# Side-chain swaps in a minibinder against small nuclear ribonucleoprotein E

The surface that the binder covers on small nuclear ribonucleoprotein E, from leotiomyceta, comprises an N-terminal loop, the hydrophobic face of a helix and the edge of a sheet. The 87-residue minibinder pairs one strand with that edge and another with the loop, and rests its helices alongside. All structures and outcomes here are computed, and none rests on a binding measurement.

Target sequence: MSGRAGGGGARKTLLAPIHFIFKLLQQRTTVSIWLYEQLAFRIEGKIRGFDEFMNLVIDDAVEVKMATKTDEEKRRPLGQILLKGDNVSLIQAVQ

Starting binder: NPSKYYRNLFYMRLRDKKTGKLLKDDVAVDLSEGDEDKTLEDIDEAIEILEKMLKLLEEQEEEYKEQIKVVKQLLKKAKEIKKKKEQ

Modelled complex:
Amino acid sequence: MSGRAGGGGARKTLLAPIHFIFKLLQQRTTVSIWLYEQLAFRIEGKIRGFDEFMNLVIDDAVEVKMATKTDEEKRRPLGQILLKGDNVSLIQAVQ
Amino acid sequence: NPSKYYRNLFYMRLRDKKTGKLLKDDVAVDLSEGDEDKTLEDIDEAIEILEKMLKLLEEQEEEYKEQIKVVKQLLKKAKEIKKKKEQ
């Protein structure tokens, strides 16, 4: 037990993951989604839907192939996609 | 522009590369400035979690080089917010 259970105000810095995703959905925030075992590209888009397993429906999804020393960033539109929660490594708000 | 991908809001889930198993429960962090409801205790808890996450990432440093950069930037930001609130 952390010893903080009864003394603090609302937790504002650490969020439940579902609450974090819902916040992004409500704000229609563009996010960058990083995938396990795929360092060459990320997915950008807006979260349209989610479930308790963190499966995500992404609108206006774009495959962003990351720049390297020799190649510049390349973007490929994907439309609406489903990302399985098991593949999601990191989600970061872009705006 | 790279700075637009980083707005002090992130979620991370870690897996052990060798086993595929989750190393830690999911973490979501909001370090937006100007939120007067954040307490020093809330920020301290976030720093503790981020430091533990960094240690886990560093055990597999080659796989998580970019995630390590993100967590280090978040730790720096959290510590700056802490200093401002202590003044």

Each variant is built on and compared with the reference, the best design so far. Residues belong to the binder unless assigned to the target.

## Leucine in place of Tyr11, aspartate in place of Lys38, serine in place of Glu41

First-strand Tyr11 lies against target Pro17, Phe20, Met54 and Ile91. Loop residue Lys38 meets target Lys12 and Thr13, while Glu41 has no lasting contact. The variant shows essentially unchanged predicted binding and is not kept. Leu11 retains tyrosine's partners and adds target Ile21, suggesting that a ring is dispensable; Asp38 only grazes the target.

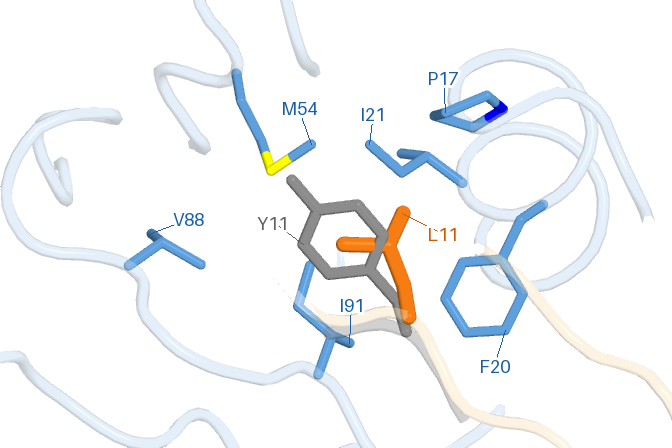
Leucine (orange) in place of Tyr11 (gray), with target residues including Phe20 and Ile91 in blue. Throughout, dashed lines are the polar contacts of just the one model drawn; a bond that most other predictions lack is treated as absent in the text.

## Methionine in place of Arg7, leucine in place of Asp30

Loop residue Arg7 touches target Val94 and Gln95. Second-strand Asp30 pairs backbones with target Thr13 and forms a salt bridge with target Lys23. Per the model, these swaps probably impair recognition severely. No reliable pose emerges; the charge lost at position 30 may matter, but neither swap is isolated.

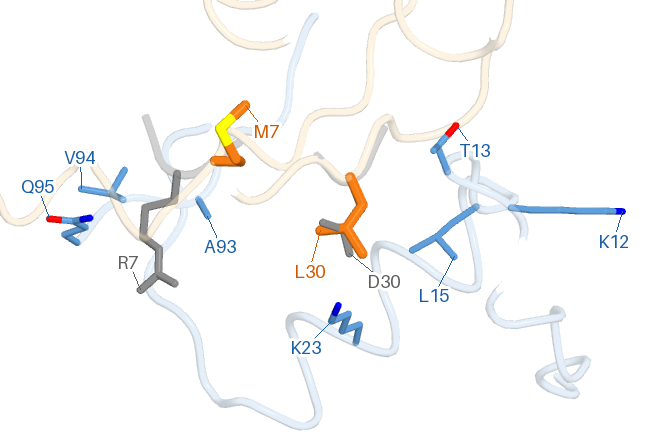
The Met7 and Leu30 swaps, with target Lys23, Val94 and Gln95.

## Glutamate in place of Arg13, methionine in place of Val27, isoleucine in place of Val29

First-strand Arg13 hydrogen-bonds to target Tyr36, Gly85 and Ser89; both second-strand valines brush target Leu14. On this prediction, the swaps would make binding weaker. The pose is uncertain, though glutamate's inability to donate arginine's side-chain hydrogen bonds may contribute.

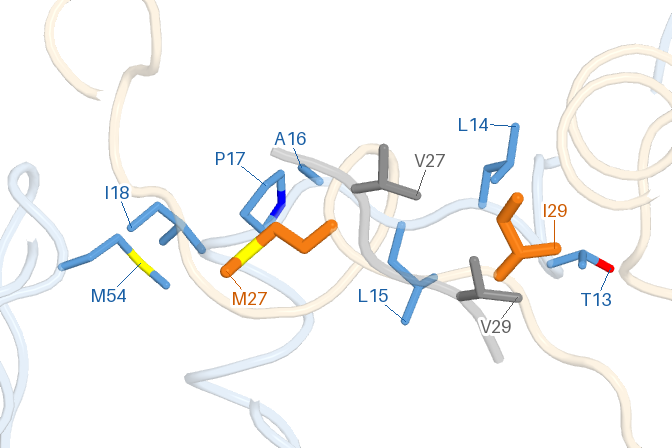
The Met27 and Ile29 swaps, overlaid on the earlier pose near target Leu14.

## Tryptophan in place of Tyr11, lysine in place of Leu31

Tyr11 occupies the hydrophobic patch around target Phe20, and loop residue Leu31 skims target Thr13. Were the binder to take on both swaps, the expected result would be a large loss of binding. The binder cannot be placed reliably; tryptophan may be too bulky, although lysine could also be responsible.

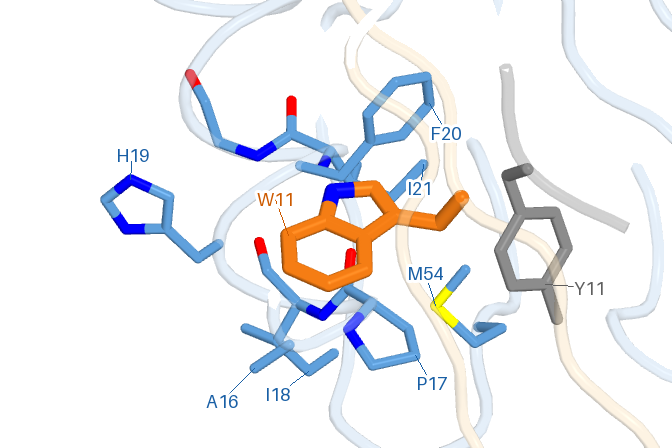
The Trp11 swap, overlaid on the earlier pose near target Pro17, Phe20 and Met54.

## Methionine in place of Arg15

Loop residue Arg15 leans on target Tyr36 and hydrogen-bonds to the backbone of target Asp86. Introduced into this binder, methionine is a neutral change for predicted binding, and the reference stands. Only the tyrosine contact survives, so the hydrogen bond seems expendable.

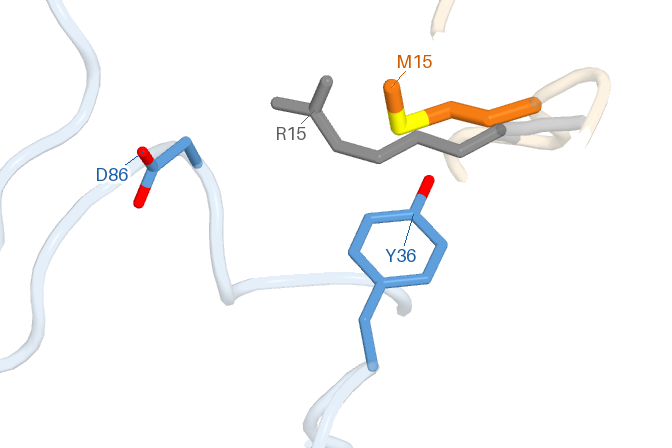
The Met15 swap, with target Tyr36 and Asp86.

## Isoleucine in place of Ala28

Second-strand Ala28 pairs backbones with target Leu15 and touches target Phe20. The isoleucine variant shows sharply reduced predicted binding. It has no dependable pose, plausibly because a branched side chain cannot fit where the backbones approach so closely.

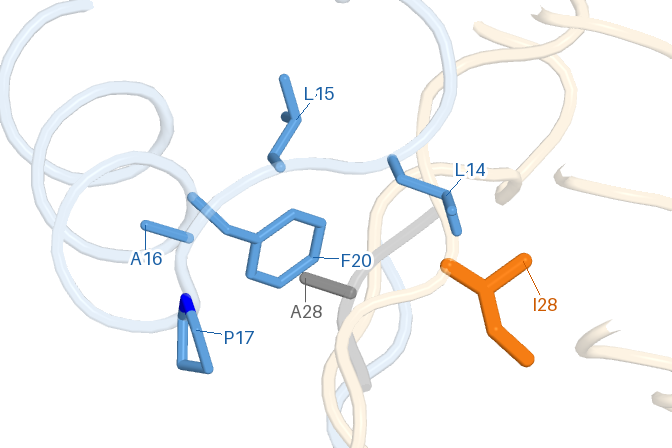
The Ile28 swap, overlaid on the earlier pose near target Leu15 and Phe20.

## Glutamate in place of Lys38

Lys38 lies along target Lys12 and Thr13. Per the model, reversing its charge probably leaves recognition intact, and the swap is not kept. Glu38 hydrogen-bonds to target Thr13, and target Arg11 trades its salt bridge with Glu45 for one with Asp35, suggesting an adaptable region.

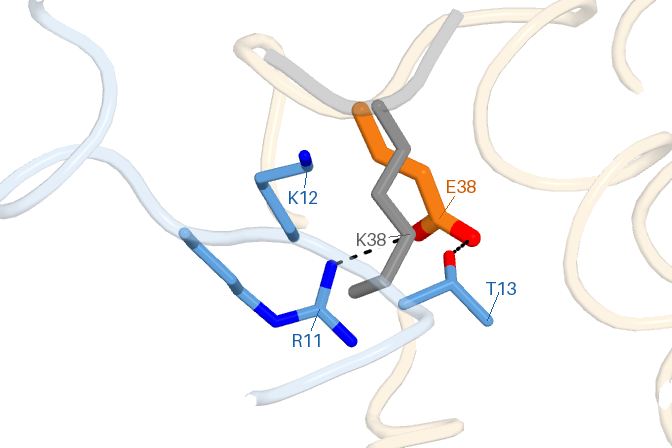
The Glu38 swap, with target Arg11, Lys12 and Thr13.

## Valine in place of Asp26

Asp26, in the loop before the second strand, rests on target Pro17. On this prediction, valine would weaken binding. Its contacts cannot be established; aspartate may support the loop's shape in a way valine cannot.

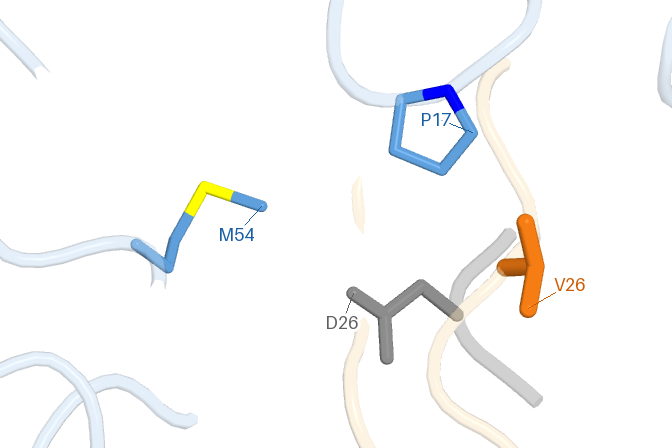
The Val26 swap, with target Pro17 and Met54.

## Valine in place of Glu41

Glu41, in the first helix, has no persistent target partner. Were the binder to take on valine, the result would be a large predicted loss of binding. No trustworthy pose results, and contacts do not explain why. Serine is tolerated here in the first variant, so lost charge alone seems insufficient.

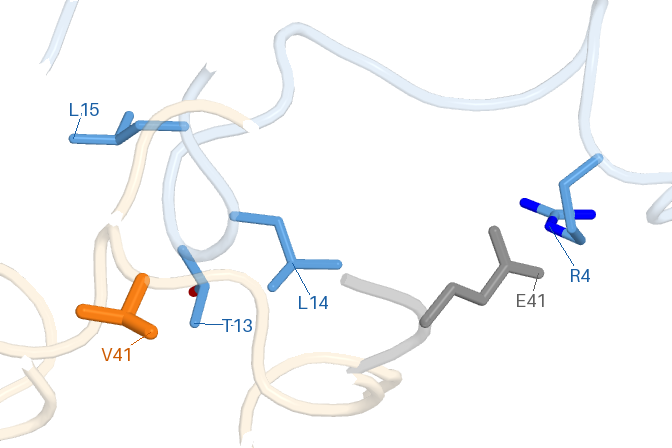
The Val41 swap, overlaid on the earlier pose with target Thr13 and Leu14.

## Histidine in place of Gln67

Gln67, in the second helix, touches target Trp34. Introduced here, histidine is a large improvement for predicted binding, and this variant becomes the reference. His67 keeps that contact, reaches target Leu90 and hydrogen-bonds to target Ser89. Its ring probably suits the site by combining a flat packing face with polar nitrogens.

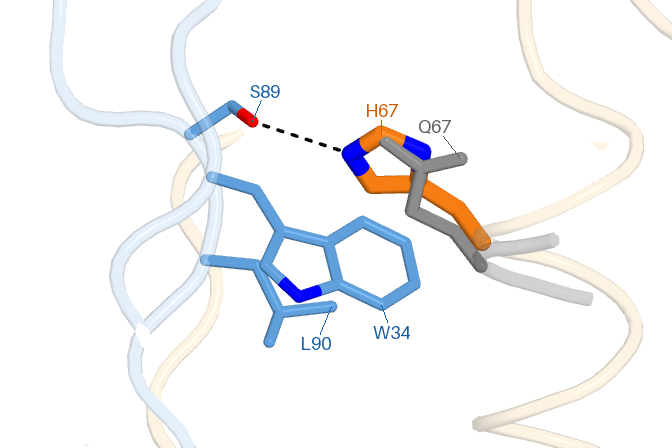
The His67 swap, with target Trp34, Ser89 and Leu90.

## Phenylalanine in place of Val27, glutamine in place of Lys38, phenylalanine in place of Ile43

Val27 grazes target Leu14, Lys38 meets target Lys12 and Thr13, and first-helix Ile43 skims that threonine. The variant shows reduced computed binding. Gln38 hydrogen-bonds to target Thr13 and Phe43 packs against it, while Phe27 remains peripheral. These contacts leave the decline unexplained.

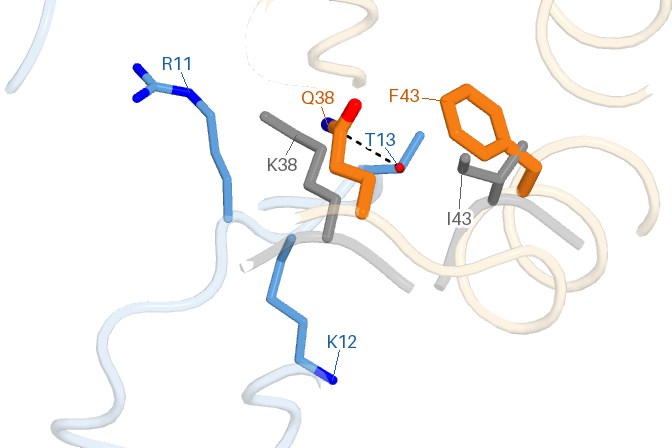
The Gln38 and Phe43 swaps, with target Arg11, Lys12 and Thr13.

## Glutamine in place of Leu9, leucine in place of Phe10

In the first strand, Leu9 touches target Phe20, Leu24 and Ala93, and Phe10 touches target Leu90. Per the model, the pair probably enhances recognition, and both swaps join the reference. Those contacts persist, except with target Leu24, while Tyr6 gains target Gln92 and Arg7 gains target Gln95. The neighbouring loop may seat better, though neither swap can be credited alone.

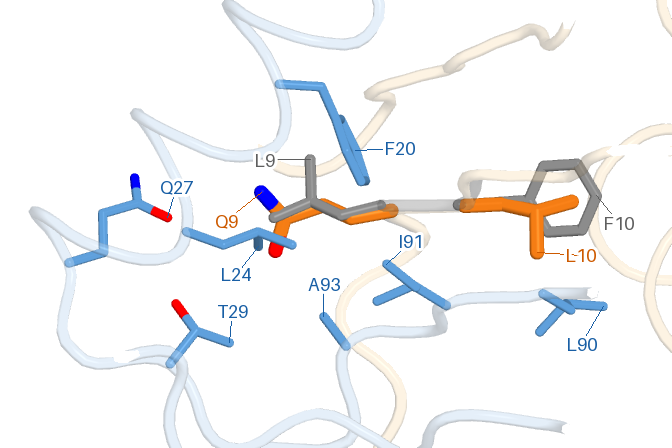
The Gln9 and Leu10 swaps, with target Phe20, Leu90 and Ala93.

## Threonine in place of Tyr6, glutamine in place of Arg15, glutamate in place of Asp37

Among these loop residues, Tyr6 covers target Gln92 and Val94, Arg15 meets target Tyr36, and Asp37 meets target Lys12. On this prediction, the swaps would make binding weaker. Thr6 pairs backbones with target Ala93, Gln15 keeps its partner, and Glu37 forms a salt bridge with target Arg11. Arg13 loses its bond to target Gly85, which may offset the gains.

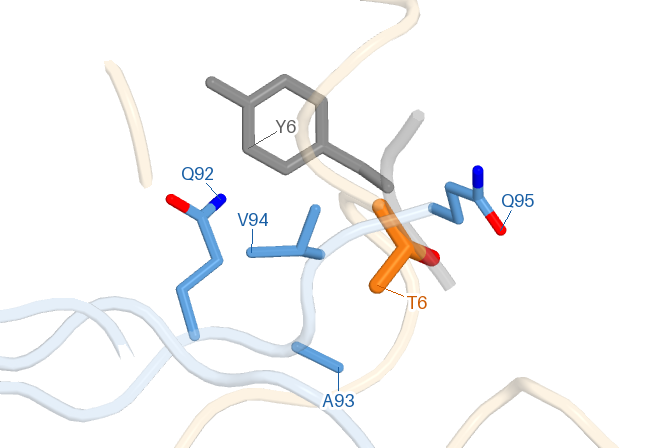
The Thr6 swap, with target Gln92 through Gln95.

## Leucine in place of Asp30, aspartate in place of Glu66

Asp30 bonds to target Thr13 and Lys23, and second-helix Glu66 touches target Trp34. With both swaps, the expected result would be a large loss of binding. The binder shifts, bringing Leu30 to target Leu82 and Lys84, and Asp66 to target Arg28 and Arg48. Both variants containing Leu30 fare badly, which implicates it without isolating it.

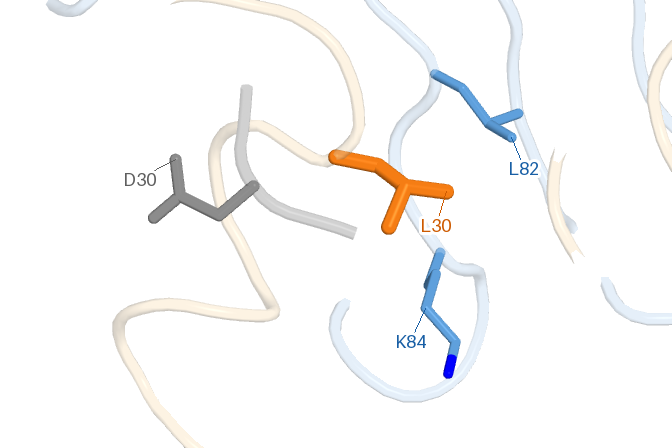
The Leu30 swap near target Leu82 and Lys84, with the old binder overlaid on the new pose.

## Phenylalanine in place of Tyr11, leucine in place of Met12, leucine in place of Glu63

Tyr11 sits in the hydrophobic patch, adjacent Met12 brushes target Ser89 and Leu90, and second-helix Glu63 lacks a stable contact. Introduced together, the swaps are an improvement for predicted binding and enter the reference. Phe11 adds target Val88, Leu12 settles on target Leu90, and Leu63 reaches target Tyr36 and Glu37. Broader nonpolar packing probably explains their joint benefit.

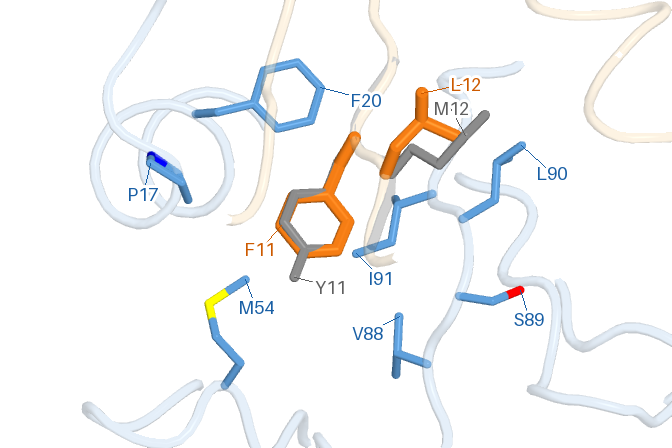
The Phe11 and Leu12 swaps, with target Phe20, Val88 and Leu90.

## Serine in place of Tyr6, lysine in place of Leu22, glutamate in place of Lys83

Tyr6 covers target Gln92 and Val94; loop residue Leu22 and second-helix Lys83 make no lasting contact. The variant shows reduced predicted binding. Ser6 takes over the backbone bond to target Ala93 from Gln9, though the two remote swaps could matter through the binder's own fold.

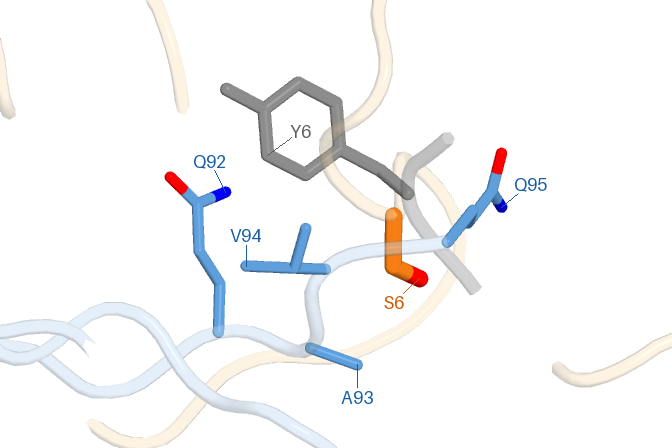
The Ser6 swap, with target Gln92 through Gln95.

## Isoleucine in place of Lys38

Lys38 still touches target Lys12 and Thr13. Per the model, isoleucine probably leaves recognition intact, and the reference stands. Ile38 retains only the threonine contact, again suggesting that positive charge is unnecessary here.

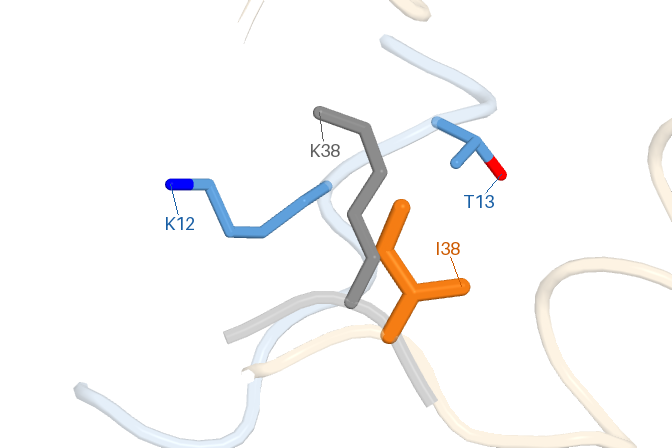
The Ile38 swap, with target Lys12 and Thr13.

## Serine in place of Tyr6, glycine in place of Glu33, asparagine in place of Gly34

Tyr6 rests on target Gln92 and Val94, whereas loop residues Glu33 and Gly34 have no regular partners. On this prediction, binding would be about the same, and the swaps are not kept. Gly33 grazes target Arg11. Ser6 again displaces Gln9 from target Ala93, so the earlier decline with serine more likely involves Lys22 or Glu83.

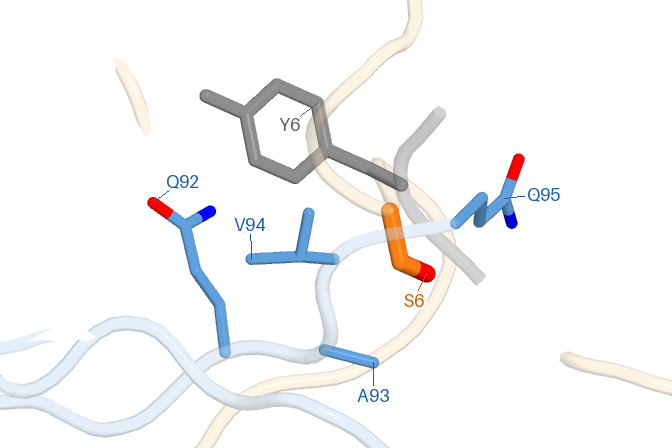
The Ser6 swap, with target Gln92, Ala93 and Val94.

## Proline in place of Ala28, isoleucine in place of Val70

Ala28 pairs backbones with target Leu15, and second-helix Val70 touches target Trp34 and Leu90. Were the binder to take on both swaps, predicted binding would fall steeply. Pro28 still packs against the target but loses its backbone bond, as does Asp30; Ile70 exchanges target Leu90 for target Gln92. Proline's missing amide hydrogen probably disrupts the pairing, although isoleucine may contribute.

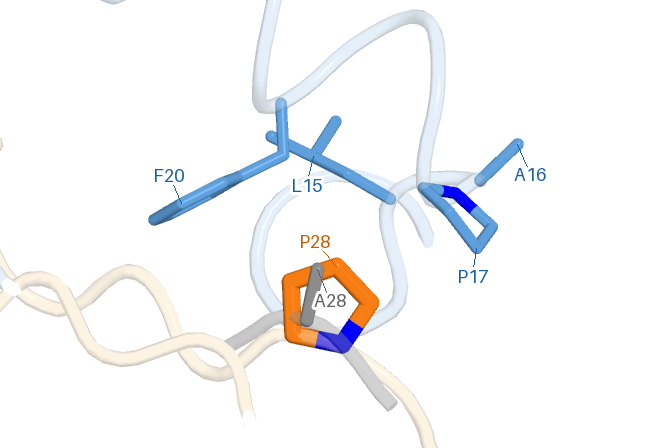
The Pro28 swap, with target Leu15, Pro17 and Phe20.

## The resulting design and the target's preferences

The best design carries Gln9, Leu10, Phe11, Leu12, Leu63 and His67. It is predicted to bind far better than the starting binder, with a confidently modelled interface.

Final binder: NPSKYYRNQLFLRLRDKKTGKLLKDDVAVDLSEGDEDKTLEDIDEAIEILEKMLKLLEEQEELYKEHIKVVKQLLKKAKEIKKKKEQ

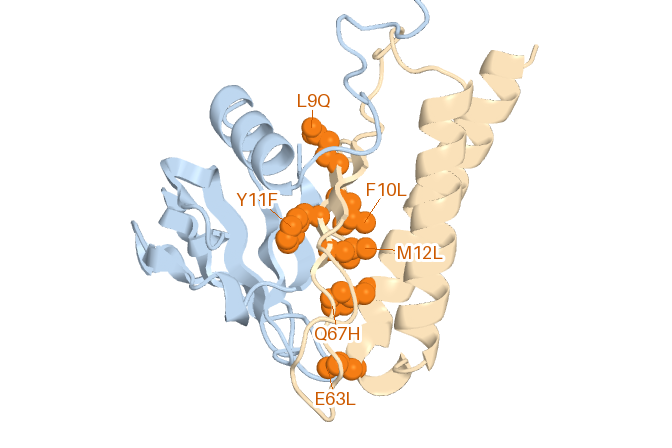
The final complex, with the target pale blue, the binder pale orange and changed side chains as orange spheres.

The predictions favor backbone pairing on two fronts: positions 9, 11 and 13 with target Ala93, Ile91 and Ser89, and positions 28 and 30 with target Leu15 and Thr13. Position 11 suits a moderately sized hydrophobic side chain, and position 28 a small one. Histidine at 67, beside target Trp34, Ser89 and Leu90, is the clearest single gain. Glutamine at 9 and leucines at 10, 12 and 63 are favored in combination, while position 38 accepts varied chemistry.

The predictions also favor keeping Asp26 and, less certainly, Arg13 and Asp30. They argue against isoleucine at 28 and valine at 41 and, from combined swaps only, against proline at 28, tryptophan at 11 and leucine at 30.